# Sixteen Helix Positions to Think With: A Minibinder on UPF0102 Protein A3I72_08485

The surface this binder covers is a mixed one: a helix face with both charged and greasy side chains, the strands beside it, and loops that expose backbone as well as side chains. It belongs to UPF0102 protein A3I72_08485, from the Nitrospinae/Tectomicrobia group. The structures and every verdict on binding here are computed, and none comes from an experiment.

Target sequence: MAREPARSGGARGEEAAGRHLEKCGYRILVRNYRGPRYEVDIVAEEKGVLAFVEVKTRRPGEDESGLLAVGPAKQHRIRRAAEHYLLTHPEARSAFCRFDVVIVEAGPGGEARPLRLLRDAFR

The starting binder is an 81-residue minibinder.

Starting design: NEAEEAWRVIDLLYRYNIEAYRAYRLIDEDPEAAEEALKKAKKALEKMKKEIEKNPSLAEFDNIVRLFERRIESLERRLRQ

Computed backbone of the complex, before any changes:
Amino acid sequence: MAREPARSGGARGEEAAGRHLEKCGYRILVRNYRGPRYEVDIVAEEKGVLAFVEVKTRRPGEDESGLLAVGPAKQHRIRRAAEHYLLTHPEARSAFCRFDVVIVEAGPGGEARPLRLLRDAFR
Amino acid sequence: NEAEEAWRVIDLLYRYNIEAYRAYRLIDEDPEAAEEALKKAKKALEKMKKEIEKNPSLAEFDNIVRLFERRIESLERRLRQ
Repeated sequence: MAREPARSGGARGEEAAGRHLEKCGYRILVRNYRGPRYEVDIVAEEKGVLAFVEVKTRRPGEDESGLLAVGPAKQHRIRRAAEHYLLTHPEARSAFCRFDVVIVEAGPGGEARPLRLLRDAFR
Repeated sequence: NEAEEAWRVIDLLYRYNIEAYRAYRLIDEDPEAAEEALKKAKKALEKMKKEIEKNPSLAEFDNIVRLFERRIESLERRLRQ
């Protein structure tokens, strides 16, 4: 039975991040949570903590140290995603919140594997 | 307007939850950092209470404010140990 062709690296990176988060005990709530003024790759929950997760893709040869830092403009959009999520999900408002970063490595065939999960990466 | 006021309360609510998480996480390993985070959470909570006081349509947040107050009291007790 033929399998579907490999997906693009971006979609496969986010899928790999999601699977890794689940193995780490996260429950995925929403993927690609985006609008005109807000964006975050994954909204998840870990042991009662609401985590807003940014997925960073590392290409072979790229220095991962710069990938852990999320720039101010991106942090702003992620914070707006948190606000929008809490505005529209009253049941989540009492949860502790944090911002996480997952780094995945893109492979030559579009496969991706997780490299790093940084909890509480910024405020 | 009411939409802008609700967003203001939500902004303060998430800021509270961010700082409260940090206080909770650091309370044993870095009590000074936990205390600073707790002070920020308390400031956010006080601002929430003032916003809600100004606008009765925001009373839906009353129960969560009480929950947040109890969480602060619990964290303060742990810091004094």

On the target, the helices contribute R79, R80, A82, E83, H84, L86, L87 and R93; the strands V49, F52, C97, R98 and F99; the loops S94, A95, F96, D120, F122 and R123. The binder's first helix makes most of the contacts and its third helix makes the rest. Each variant is compared with the baseline, the best design so far, and its mutations are kept only if it is predicted to bind better. Try to guess each outcome before reading on.

## 1. L13Q + E19W

Two positions on the binder's first helix change. In the baseline, L13 rests against the target's R93, and E19 forms a salt bridge with the target's R123.

Put simply, L13Q + E19W is predicted to make this binder stick to the target much less tightly, so the baseline stays. Q13 still touches R93 and its side chain hydrogen-bonds to that residue's backbone. W19 keeps contact with R123 but, being uncharged, not the salt bridge. These changes alone don't explain so large a drop.

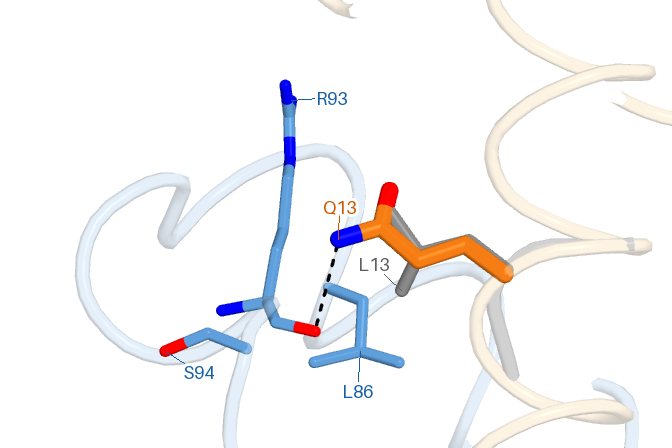
L13Q near the target's L86, R93 and S94, with the old side chain in gray, the new one in orange and target residues in blue. Throughout, dashed lines are the polar contacts of just the one model drawn; some don't hold up in repeat predictions, and the text doesn't count them.

## 2. W7I + F61W

W7, on the first helix, lies against the target's E83, H84 and L87. F61, on the third, covers R93.

Predicted affinity for the target after W7I + F61W: reduced. The baseline is unchanged. I7 only grazes L87, while W61 still meets R93, though neighboring E60 loses its salt bridge with R93. A likely reason is size: isoleucine offers less surface than tryptophan.

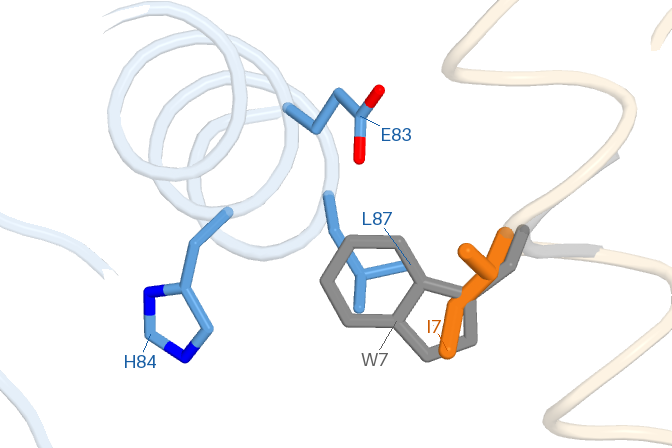
W7I beside the target's E83, H84 and L87.

## 3. I18W + F68T

I18, on the first helix, nestles among the target's C97, R98, F99 and R123. F68, on the third, makes only slight contact with R93 and S94.

Adding I18W + F68T to the binder should make binding much weaker, by this prediction, and neither mutation is kept. W18 retains only R123, and T68 has no lasting contact. Contacts from I10, D11 and N17 thin out too. Tryptophan is probably too bulky for the space I18 fills.

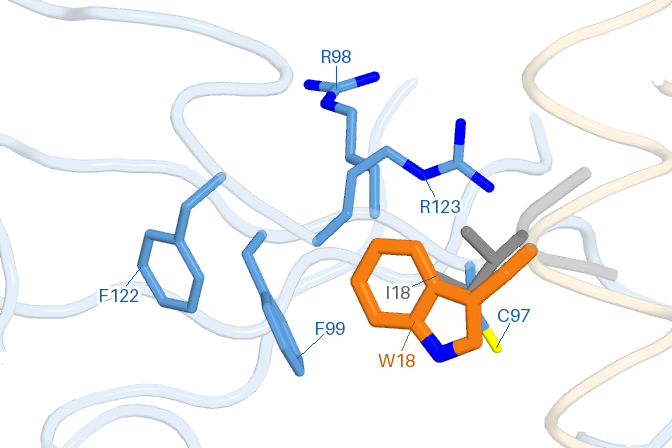
I18W beside the target's C97, R98, F99, F122 and R123.

## 4. N17S + R71E

N17 is a busy residue on the first helix. Its side chain hydrogen-bonds to the backbone of the target's R93 and A95, it touches A95, F96 and C97, and its own backbone pairs with that of C97. On the third helix, R71's side chain hydrogen-bonds to the backbone of S94 and covers F96.

On this prediction, N17S + R71E would make binding weaker, and the baseline holds. S17 keeps the backbone pairing with C97, but its side chain now hydrogen-bonds to the backbone of S94 alone. E71 touches only A95. The shorter serine and the lost arginine bond may both contribute.

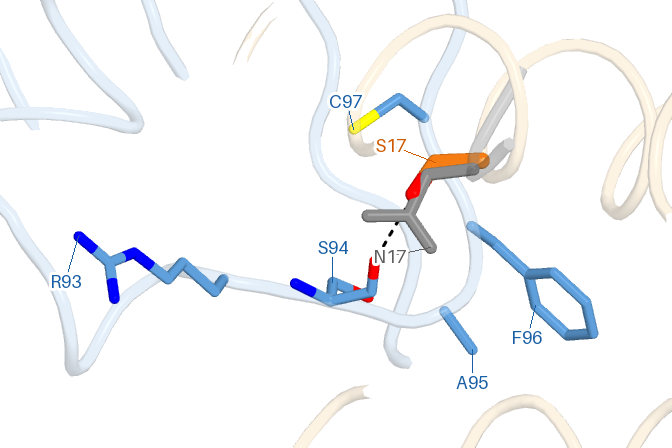
N17S at the target's R93, S94, A95, F96 and C97.

## 5. R22N + I64V

R22, on the first helix, forms a salt bridge with the target's D120, although it also sits near the like-charged R123. I64, on the third, touches R93 and S94.

Note on R22N + I64V: predicted binding goes down, and the baseline stays in place. V64 keeps both of its contacts. N22 hydrogen-bonds to R123 but, having no charge, cannot form a salt bridge with D120, which may be part of the cost. Contacts elsewhere shift in both directions, so the cause remains uncertain.

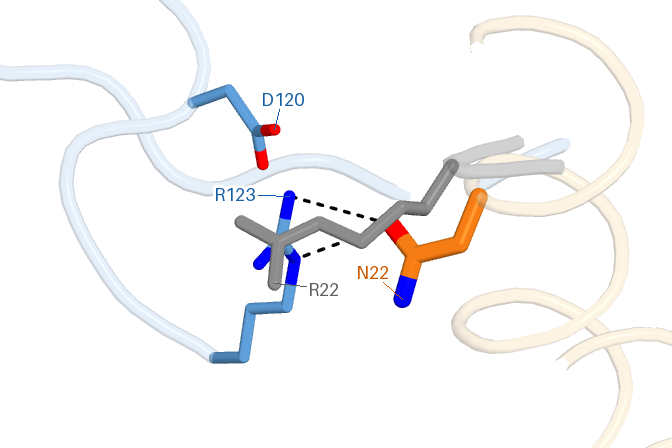
R22N beside the target's D120 and R123.

## 6. R25A + F68L

R25, near the end of the first helix, has a salt bridge with the target's D120. F68 again has only its slight contact with R93 and S94.

Put simply, the model expects R25A + F68L to make this binder stick to the target less tightly. The baseline carries on unaltered. Neither A25 nor L68 has a steady target contact, and E19 also loses its salt bridge with R123. Losing the positive charge opposite D120 is a likely reason.

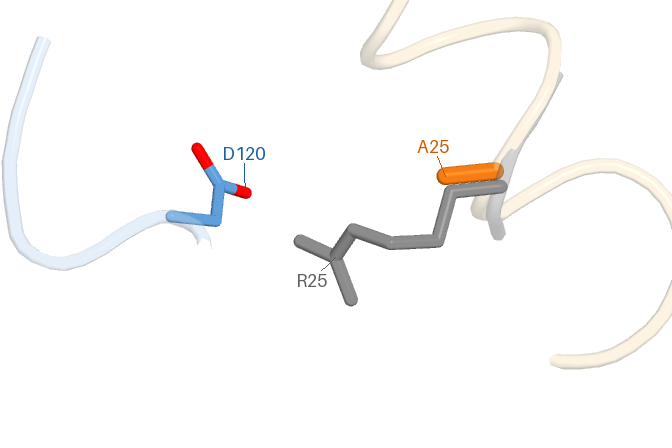
R25A beside the target's D120.

## 7. E60K + L67P

Both mutations are on the third helix. E60 forms a salt bridge with the target's R93, and L67 touches S94.

Predicted affinity for the target after E60K + L67P: greatly reduced. Neither change is carried forward. K60 and P67 both lack steady contact, and I10, E19 and I64 lose contacts as well. Reversing the charge at 60 puts a positive side chain where R93 had a negative partner, a plausible source of repulsion.

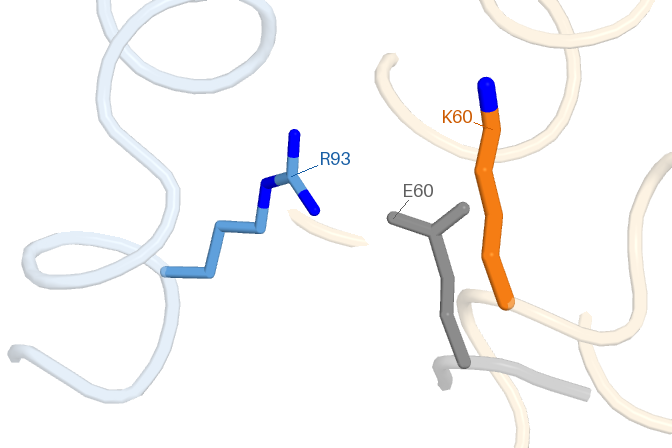
E60K beside the target's R93.

## 8. D11R + N17Y

D11, on the first helix, touches the target's E83 despite their matching negative charges. N17 has the hydrogen bonds described above, to R93, A95 and C97.

Adding D11R + N17Y to the binder should make binding much weaker, according to the model, so the baseline remains. The prediction doesn't settle on a reliable placement for this variant, and its contacts can't be compared. Tyrosine's bulk at 17 may be a poor fit for a spot that held asparagine, but the contacts can't confirm it.

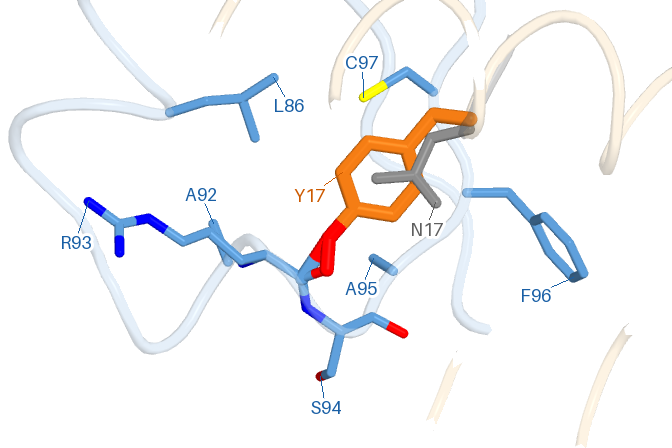
N17Y near the target's L86, A92, R93, S94, A95, F96 and C97.

## 9. L13V + R71M

L13 touches the target's R93. R71 covers F96, and its side chain hydrogen-bonds to the backbone of S94.

On this prediction, L13V + R71M would make binding weaker, and the baseline is kept. V13 still reaches R93 and M71 still covers F96, but the bond to S94 is gone, as is L67's contact with that residue. Greasy methionine is a poor substitute for arginine's hydrogen bonding, which probably matters here.

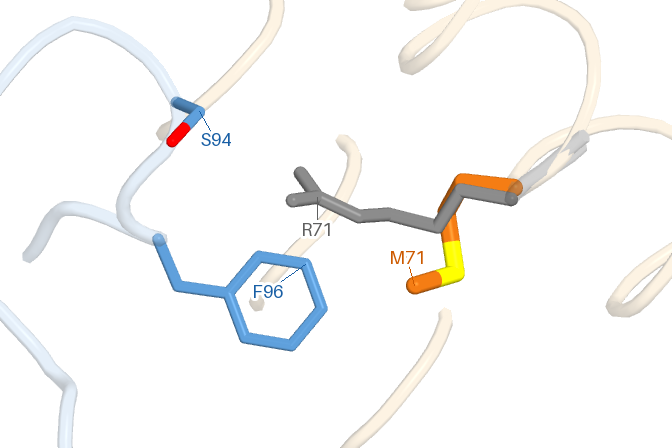
R71M beside the target's S94 and F96.

## 10. L13N + L67N

Two leucines become asparagines. L13 touches the target's R93, and L67 touches S94.

Note on L13N + L67N: predicted binding stays about where it was. With no gain, the baseline is retained. N13's side chain hydrogen-bonds to the backbone of R93, while N67 has no steady contact. F68 picks up S94 as E19 lets go of R123. The new hydrogen bond may offset some of the lost greasy contact.

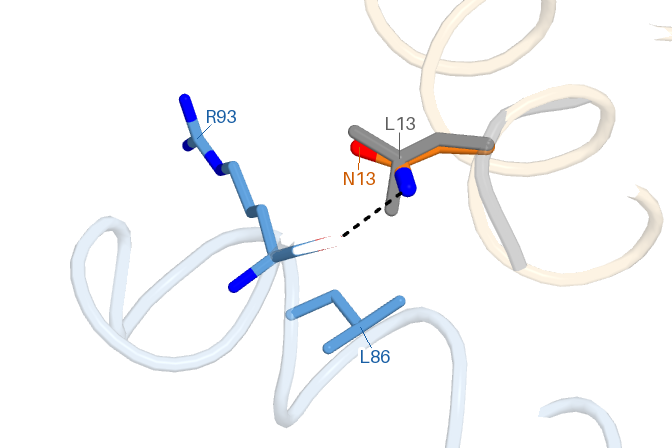
L13N beside the target's L86 and R93.

## 11. Y21F + E60W

Y21, on the first helix, spans the target's V49, F96, R98 and D120. E60 holds its salt bridge with R93.

Put simply, Y21F + E60W is predicted to make this binder stick to the target far less tightly, and both mutations are dropped. F21 touches the same four residues as before. W60 still meets R93, but without a charge to pair with it, and that lost salt bridge is the clearest candidate. The tyrosine's missing hydroxyl can't be ruled out.

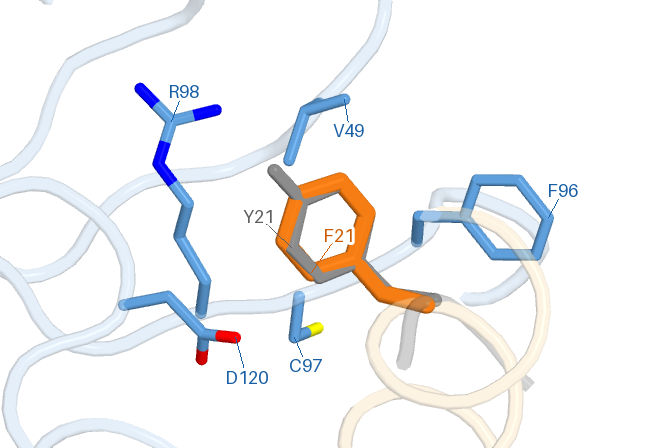
Y21F among the target's V49, F96, C97, R98 and D120.

## 12. D11S + I18M

D11 sits against the target's like-charged E83. I18 touches C97, R98, F99 and R123.

Predicted affinity for the target after D11S + I18M: improved. The baseline now carries S11 and M18. S11 hydrogen-bonds to E83, and M18 keeps C97, R98 and F99 while giving up R123. Removing a negative charge from beside E83 likely helps, though the two mutations are not tested apart.

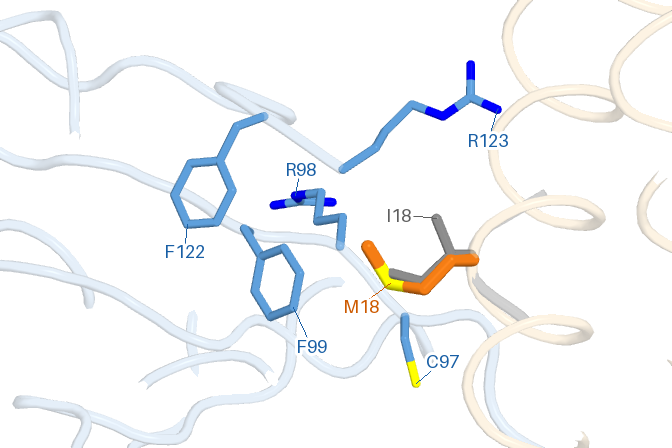
I18M beside the target's C97, R98, F99, F122 and R123.

## 13. I10T + N17A

I10, on the first helix, fits against the target's E83, L86, L87 and R93. N17 again brings its side-chain hydrogen bonds to the backbone of R93 and A95.

Adding I10T + N17A to the binder should make binding weaker, the model suggests, so the baseline keeps I10 and N17. T10 reaches only L87. A17 retains the backbone pairing with C97 and touches F96, but its side chain cannot hydrogen-bond. Less greasy contact and fewer hydrogen bonds are both plausible causes.

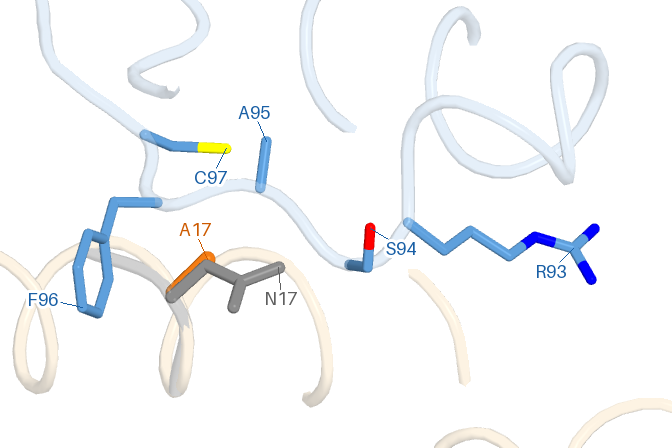
N17A at the target's R93, S94, A95, F96 and C97.

## 14. I10L + M18A

I10 makes the same four contacts as before. M18, now part of the baseline, lies on the target's C97, R98 and F99.

On this prediction, I10L + M18A would make binding weaker, and the baseline stands. L10 keeps L86, L87 and R93 but not E83. A18 has only a faint touch on C97, probably because alanine is too small to fill the methionine's place.

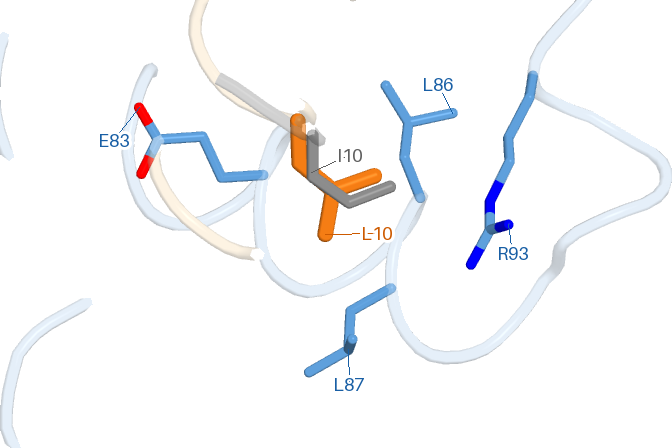
I10L beside the target's E83, L86, L87 and R93.

## 15. Y21D + R71S

Y21 spans V49, F96, R98 and D120 on the target. R71 covers F96 and hydrogen-bonds through its side chain to the backbone of S94.

Note on Y21D + R71S: predicted binding goes down sharply, and the baseline is untouched. The binder is modelled in a different pose, where D21 forms a salt bridge with the target's R80 and S71 hydrogen-bonds to E83. Aspartate lacks the aromatic surface of tyrosine, which may be why the original placement is lost.

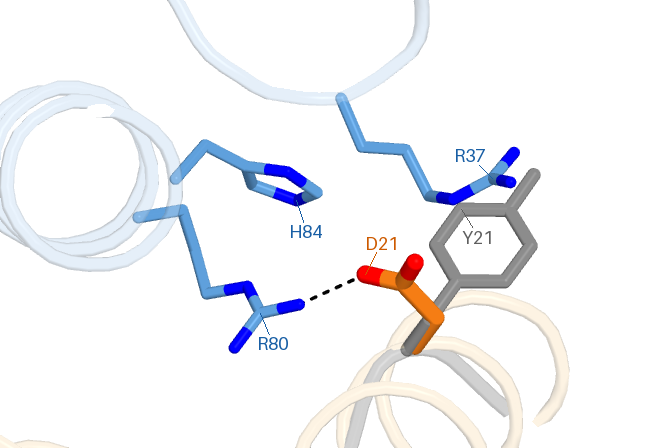
Y21D near the target's R37, R80 and H84, with the old binder laid onto the new pose.

## 16. Y14F + E19I

Y14, on the first helix, touches the target's R79, A82, E83 and F99. E19 has its salt bridge with R123.

Put simply, Y14F + E19I is predicted to make this binder stick to the target more tightly, and both mutations join the baseline. F14 keeps its old contacts and adds F52, L86 and C97, while I19 has no steady contact. Phenylalanine, without tyrosine's polar hydroxyl, likely suits these greasy neighbors. The pair is not separated, so E19I may also play a part.

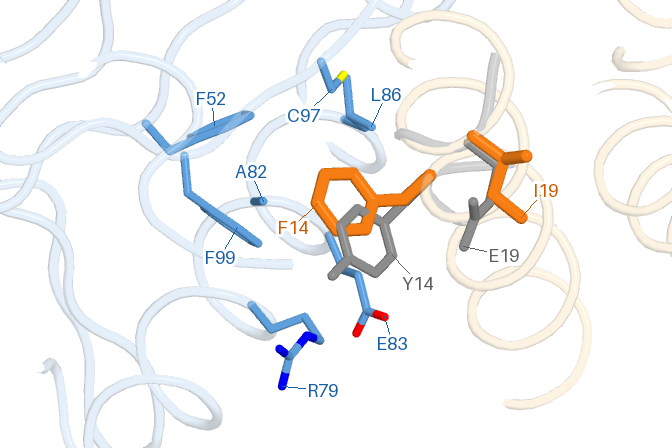
Y14F + E19I, with the target's F52, R79, A82, E83, L86, C97 and F99.

## The final design

The overall best is this last baseline, which differs from the start by D11S, Y14F, I18M and E19I. It is predicted to bind far more tightly than the starting design, with a confidently modelled interface.

Final design: NEAEEAWRVISLLFRYNMIAYRAYRLIDEDPEAAEEALKKAKKALEKMKKEIEKNPSLAEFDNIVRLFERRIESLERRLRQ

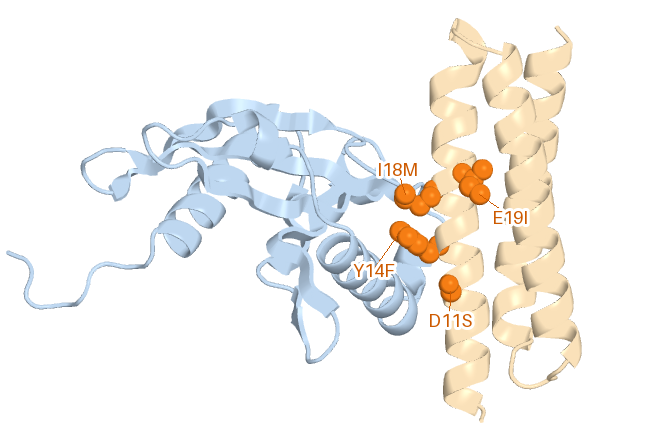
The whole final complex, with the target in pale blue, the binder in pale orange and the side chains that differ from the start as orange spheres.

## What this target wants from a binder

The predictions favor a first helix that is greasy where it meets the target's helix and strands. Positions 7 and 10 do best with the original tryptophan and isoleucine, and position 14 with phenylalanine. Position 18 appears to want a medium-sized, greasy side chain: methionine is in the best design, while the tryptophan and alanine variants both fare worse. Position 21 favors tyrosine, although the phenylalanine variant also changes E60.

Asparagine at 17 looks valuable for its hydrogen bonds to exposed backbone, since the serine, alanine and tyrosine variants all lose predicted affinity. Arginine at 71 plays a similar role, and none of its three replacements helps.

Charge needs matching residue by residue. The predictions favor a negative side chain at 60, facing R93, and a positive one at 25, facing D120. Next to E83, position 11 seems better with small, polar serine than with aspartate. The salt bridge from E19 to R123 looks dispensable, because the best design lacks it. Position 13 is more forgiving, with an asparagine variant predicted to hold level.

What to avoid, then, is bulk at 17 or 18, lost charge at 25 or 60, and a negative charge beside E83. Every variant here changes two positions at once, so these remain leads to test one mutation at a time.